# Interface edits in a nanobody against an NFACT RNA-binding domain-containing protein

The target is a eukaryotic NFACT RNA-binding domain-containing protein, possibly a single domain of it.

Target sequence: MVFYFKARPEAGDYTIFMGLDKYENEELIKYGFPEDVWFHVDKMSSAHVYVRLHKGQTIDSMSEGLLEDCAQLVKANSIQGNKVNNVDVVYTPWSNLKKINVNK

Starting nanobody, numbered sequentially: QVQLQESGGGLVQAGGSLRLSCTTSGFDIDYALLSWFRQAPGEEREFVGAILPGFGSTDYADSVKGRFTISRDNAKNTFYLQMNSLKTEDTAVYYCARFLSLDRGGGYFVWGQGTQVTVSS

Nothing here is measured in the laboratory: every structure and outcome is a computational prediction.

## L102S

The first mutant puts serine in place of L102, which lies in the binder's CDR3 and rests against target I79. The predicted effect on affinity is strongly beneficial, and the mutant becomes the incumbent, the design on which further edits are made.

S102 only grazes target N25, S45, S46, A47 and I79, but binder D103 gains a backbone hydrogen bond with target S46, and binder L100 now meets target N77. The smaller side chain probably lets the loop settle.

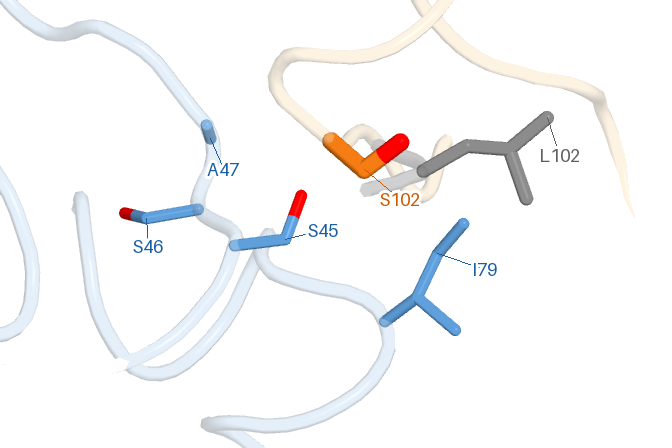
L102S, with the old side chain in gray, the new in orange, and target S45, S46, A47 and I79 in blue. Throughout, dashed lines are the polar contacts of just the one model drawn; the discussion ignores those that don't recur across predictions.

## S57I and L100H

In CDR2, S57 touches target F5 and hydrogen-bonds to the backbone of target K6; in CDR3, L100 lies against target N77. Applied to the incumbent, S57I and L100H are predicted to disfavor binding strongly.

No reliable pose emerges. Isoleucine lacks serine's hydroxyl and histidine is more polar than leucine, so either edit could be responsible.

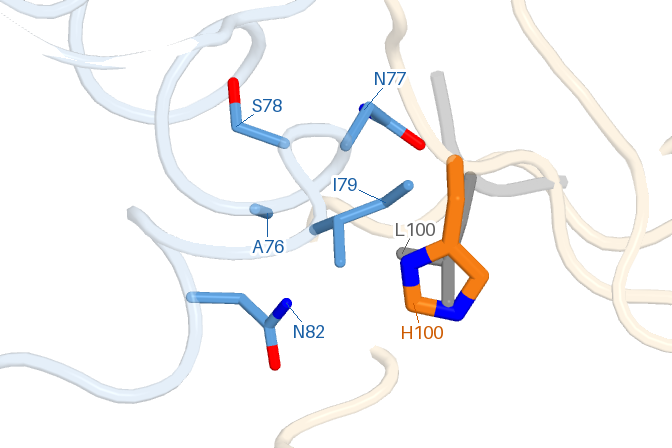
L100H beside target A76, N77, S78, I79 and N82.

## A32S and L100S

This mutant places serines at A32 in CDR1, which brushes target N77, and at binder L100, which packs against the same residue. Following these edits, the complex is expected to be much less stable.

The binder again cannot be placed with confidence. Both polar replacements of L100 accompany a loss, suggesting a hydrophobic preference, but neither is tested alone.

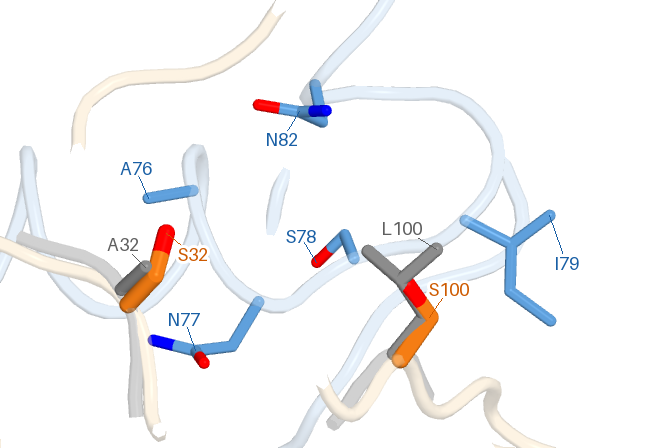
A32S and L100S with target A76, N77, S78, I79 and N82.

## L33Y

Tyrosine replaces L33 in CDR1, whose side chain lies against target F3, F5 and M18 while its backbone hydrogen-bonds to target N77. The computed effect on affinity is severely detrimental.

There is no dependable pose to inspect. The hydrophobic patch on these target strands plausibly fits leucine but has little room for a ring tipped with a hydroxyl.

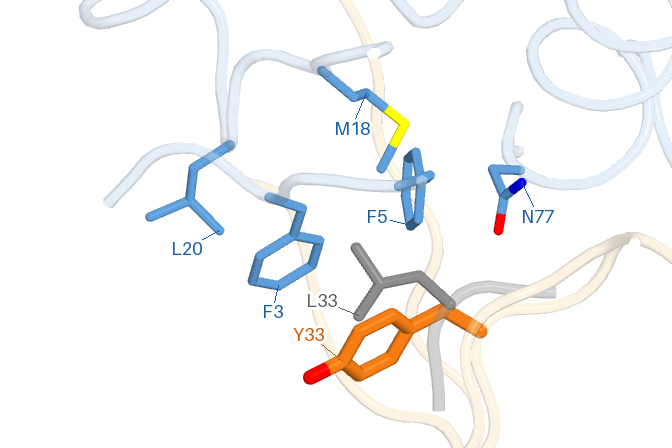
L33Y among target F3, F5, M18, L20 and N77.

## R98H

R98 in CDR3 donates a hydrogen bond to the backbone of target A76. Introduced into the incumbent, R98H is expected to disfavor binding heavily.

Histidine keeps that bond, while binder L33 loses contact with target F5. These changes hardly explain so large a loss, although arginine's reach or charge may matter.

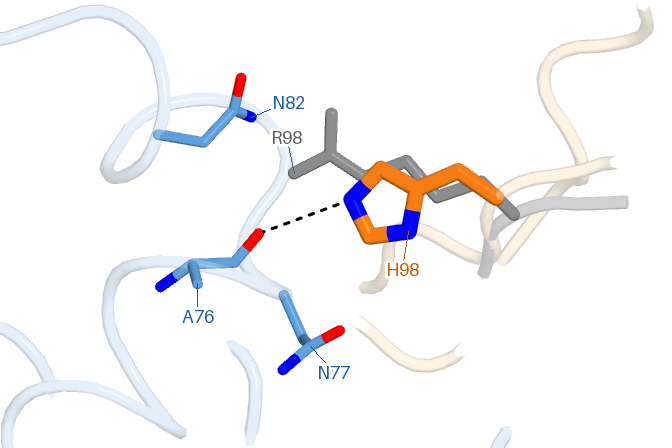
R98H near target A76, N77 and N82.

## L100F

Binder L100, which rests on target N77, becomes phenylalanine. Following L100F, the modelled complex is more stable, and the edit joins L102S in the incumbent.

The ring reaches target I79 and N82. Elsewhere, binder A50 and F99 gain contacts with target F5 and F3 respectively, and binder D59 hydrogen-bonds to the backbone of target Y4, though bonds to target R8 and S45 disappear. A broader nonpolar side chain probably covers this surface more fully.

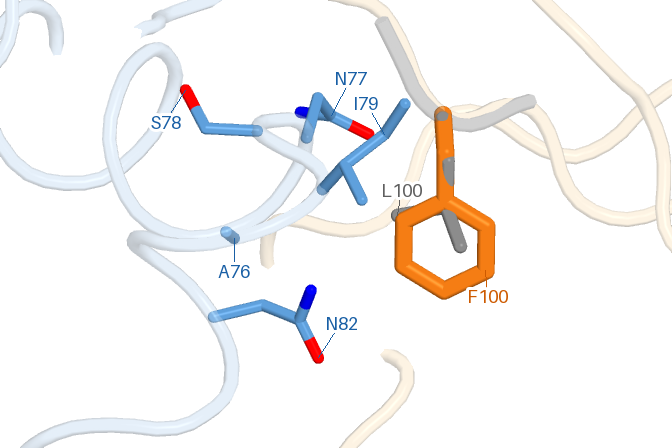
L100F with target A76, N77, S78, I79 and N82.

## L52Q

Glutamine takes the place of L52 in CDR2, which bridges target F5 on a strand and L73 on a helix. The expected effect on affinity is highly detrimental.

Q52 merely skims target Y4 and F5. Binder L33 parts from target M18, and framework residue F47 from target M1 and F3. A polar amide is probably a poor partner for this oily surface, unsettling the packing around it.

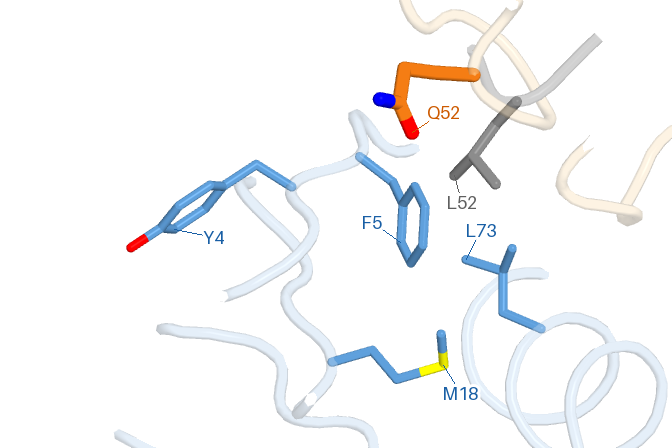
L52Q alongside target Y4, F5, M18 and L73.

## D59V and D103N

Two binder aspartates change together. D59 in CDR2 hydrogen-bonds to the backbone of target Y4; D103 in CDR3 bonds to target H40, S45 and H48, and backbone to backbone with S46. Applied to the incumbent, D59V and D103N sharply disfavor predicted binding.

The pose is too uncertain to read. Valine's side chain cannot hydrogen-bond and both edits remove a negative charge, but their contributions cannot be separated.

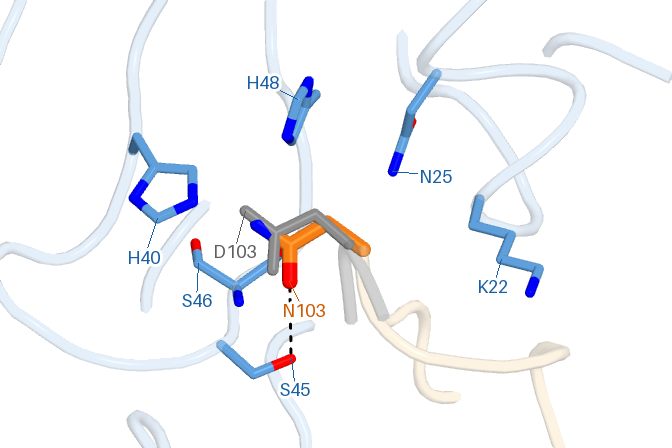
D103N with target K22, N25, H40, S45, S46 and H48.

## Y31R

Y31 in CDR1 lies along the target's helical residues D69, Q72 and L73 and hydrogen-bonds to D69. After Y31R, the complex is predicted to be far less stable.

Arginine retains contact with Q72 and a backbone bond to target N77, but forms no salt bridge with D69. Binder L33 and F47 also lose packing on the target. The flat ring seems to suit this helix better than a flexible, charged chain.

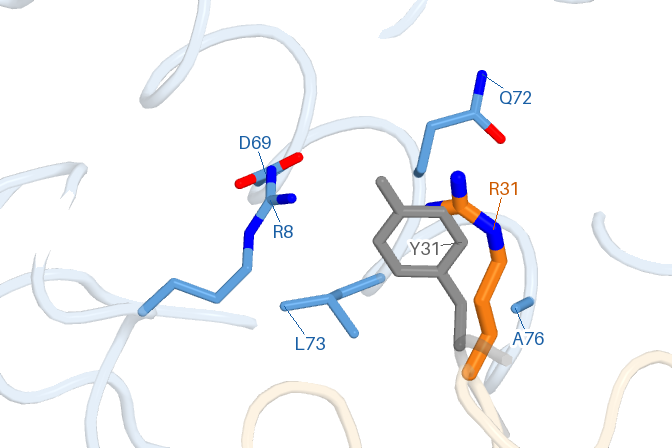
Y31R beside target R8, D69, Q72, L73 and A76.

## D103H

Binder D103, the hydrogen-bonding partner of target H40, S45 and H48, now changes alone, to histidine. The predicted effect on affinity is strongly detrimental.

No trustworthy pose results. A bulkier, largely neutral ring may be unable to stand in for a compact carboxylate near the target's histidines.

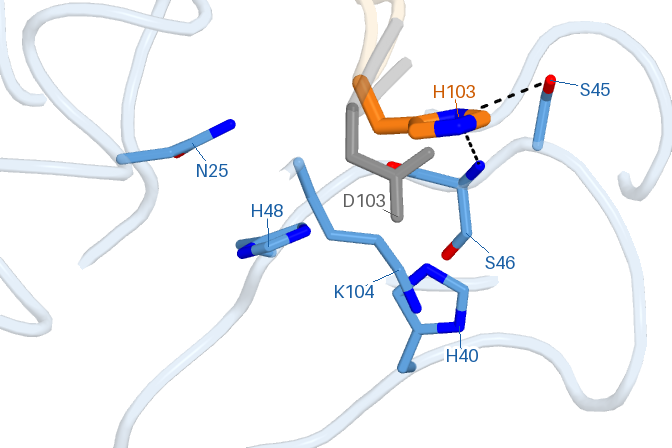
D103H with target N25, H40, S45, S46, H48 and K104.

## L33Y in the F100 background

Binder L33 still contacts target F3, F5 and M18 with F100 in place. Applied to this incumbent, L33Y is computed to disfavor binding greatly.

Tyrosine keeps F3 and the backbone bond to target N77 but gives up F5 and M18, while binder F47 and A50 come away from F3. This supports the inference that tyrosine fits the patch poorly.

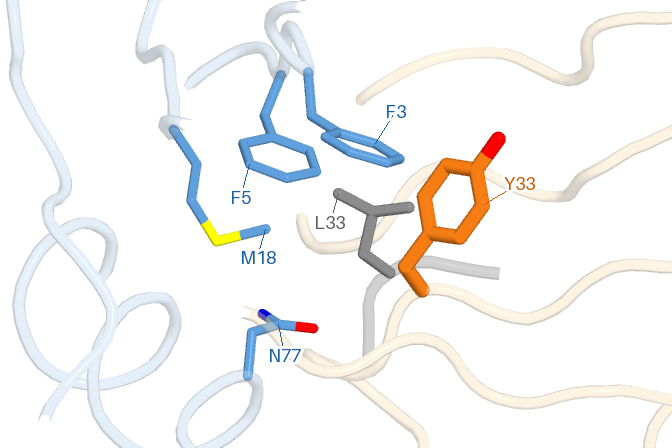
L33Y with target F3, F5, M18 and N77.

## D103K

Lysine reverses the charge of binder D103, whose side chain bonds to target H40, S45 and H48. Following D103K, the complex is expected to be much less stable.

The mutant has no reliable pose. Every replacement tried here removes the negative charge and accompanies a large loss, which suggests that a short acidic side chain is preferred.

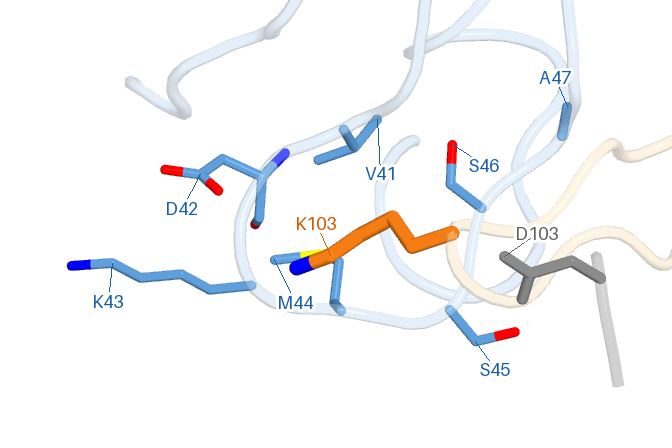
D103K, laid onto the earlier design's pose, with target V41 through A47.

## S101G and G105P

Both edits fall in CDR3. S101 touches target A47 and forms backbone hydrogen bonds with target N77 and I79, while G105 just reaches target K22. The pair's computed effect on affinity is beneficial, and both are carried forward.

G101 keeps only the N77 bond, and P105 settles against target Y23. Binder F100 adds contacts with target N77 and S78, while binder D103 trades its bonds to target H40 and S45 for contact with K22, so those bonds appear dispensable. Glycine may let the loop bend while proline stiffens it further along, but this mutant cannot apportion the gain.

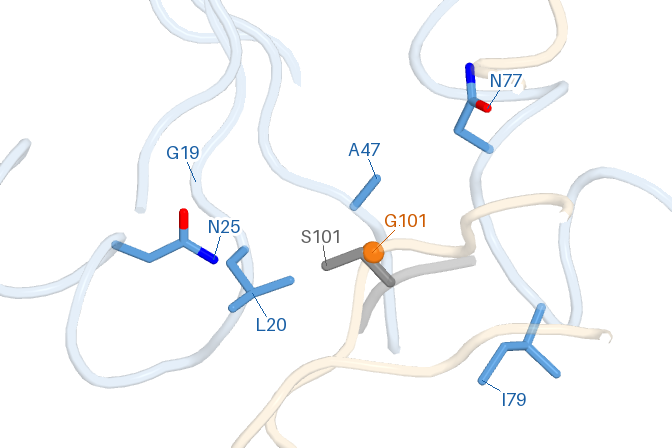
S101G with target G19, L20, N25, A47, N77 and I79.

## P105A

Alanine replaces binder P105, which lies against target Y23. In the incumbent, this edit is predicted to disfavor binding, so proline stays.

A105 makes no lasting target contact. Some hydrogen bonds return, but binder F100 loses target N77 and S78, and binder F99 loses target F3. Proline thus appears to contribute in its own right, through packing, rigidity or both.

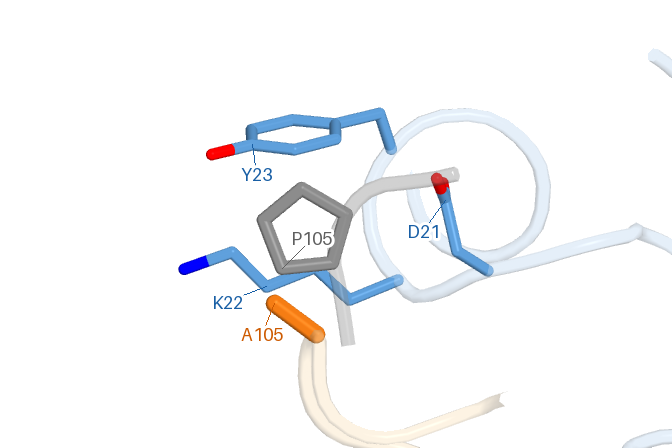
P105A near target D21, K22 and Y23.

## S102R

Binder S102, now in faint contact with target L20, D21, K22 and I79, becomes arginine. With S102R, the modelled complex is far less stable.

R102 leans on I79 and makes a backbone hydrogen bond with L20, yet binder F47 loses target M1 and F3, and binder A50 also loses F3. Accommodating the long side chain may tilt the binder off the hydrophobic patch.

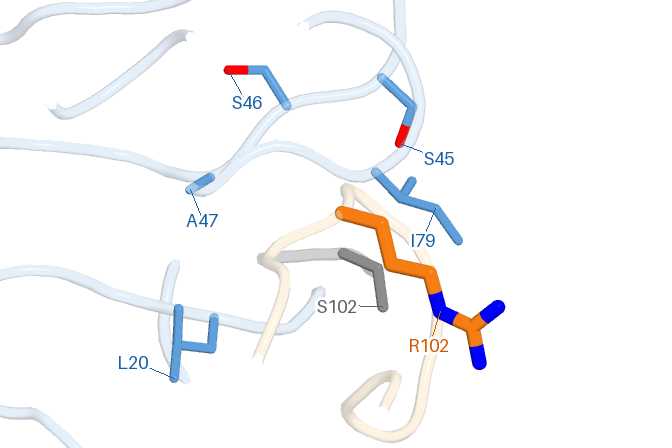
S102R with target L20, S45, S46, A47 and I79.

## S102L

This edit restores the starting leucine at binder S102, which only brushes target L20, D21, K22 and I79. The expected effect on affinity is severely detrimental.

Leucine again rests on I79, and binder D103 leaves K22 to bond with target H40 and S45. As with arginine, bulk probably forces a less favorable arrangement despite the added contacts.

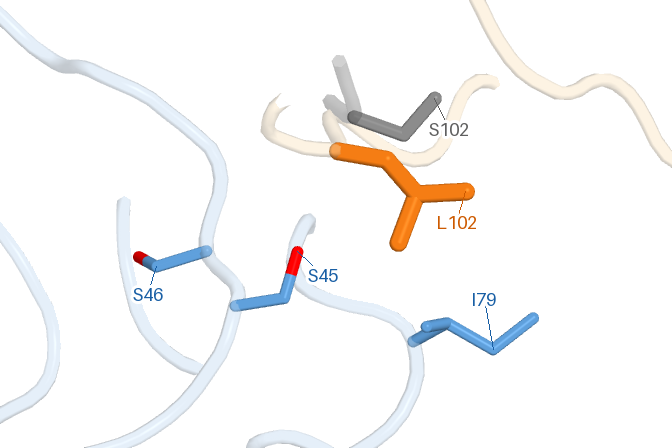
S102L beside target S45, S46 and I79.

## What the target wants from a binder

The best design carries L100F, S101G, L102S and G105P. Its interface is confidently modelled, and it is predicted to bind far better than the start.

Final sequence: QVQLQESGGGLVQAGGSLRLSCTTSGFDIDYALLSWFRQAPGEEREFVGAILPGFGSTDYADSVKGRFTISRDNAKNTFYLQMNSLKTEDTAVYYCARFFGSDRPGGYFVWGQGTQVTVSS

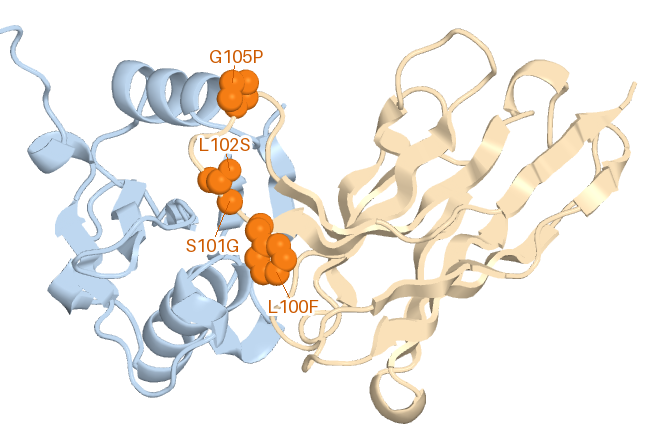
The final complex, with the target in pale blue, the binder in pale orange and side chains that differ from the start as orange spheres.

The predictions favor hydrophobic cover for target F3, F5, M18 and L73, supplied by binder L33 and L52 with support from F47 and A50. They also favor binder Y31 against the target helix and R98 at the backbone of target A76. Binder S57 and D59 hydrogen-bond to a target strand, though neither is tested alone.

Further along CDR3, they favor phenylalanine at 100 over target N77 to I79 and N82, a small serine at 102, aspartate at 103, and proline at 105 against target Y23. Glycine at 101 is compatible with this arrangement, but its own contribution is unknown.

They disfavor tyrosine at binder position 33, glutamine at 52, arginine at 31, histidine at 98, bulk at 102 and loss of the acid at 103. Several of the largest predicted losses coincide with binder F47 leaving target M1 and F3, so a new local contact should be weighed against what shifts elsewhere in the interface.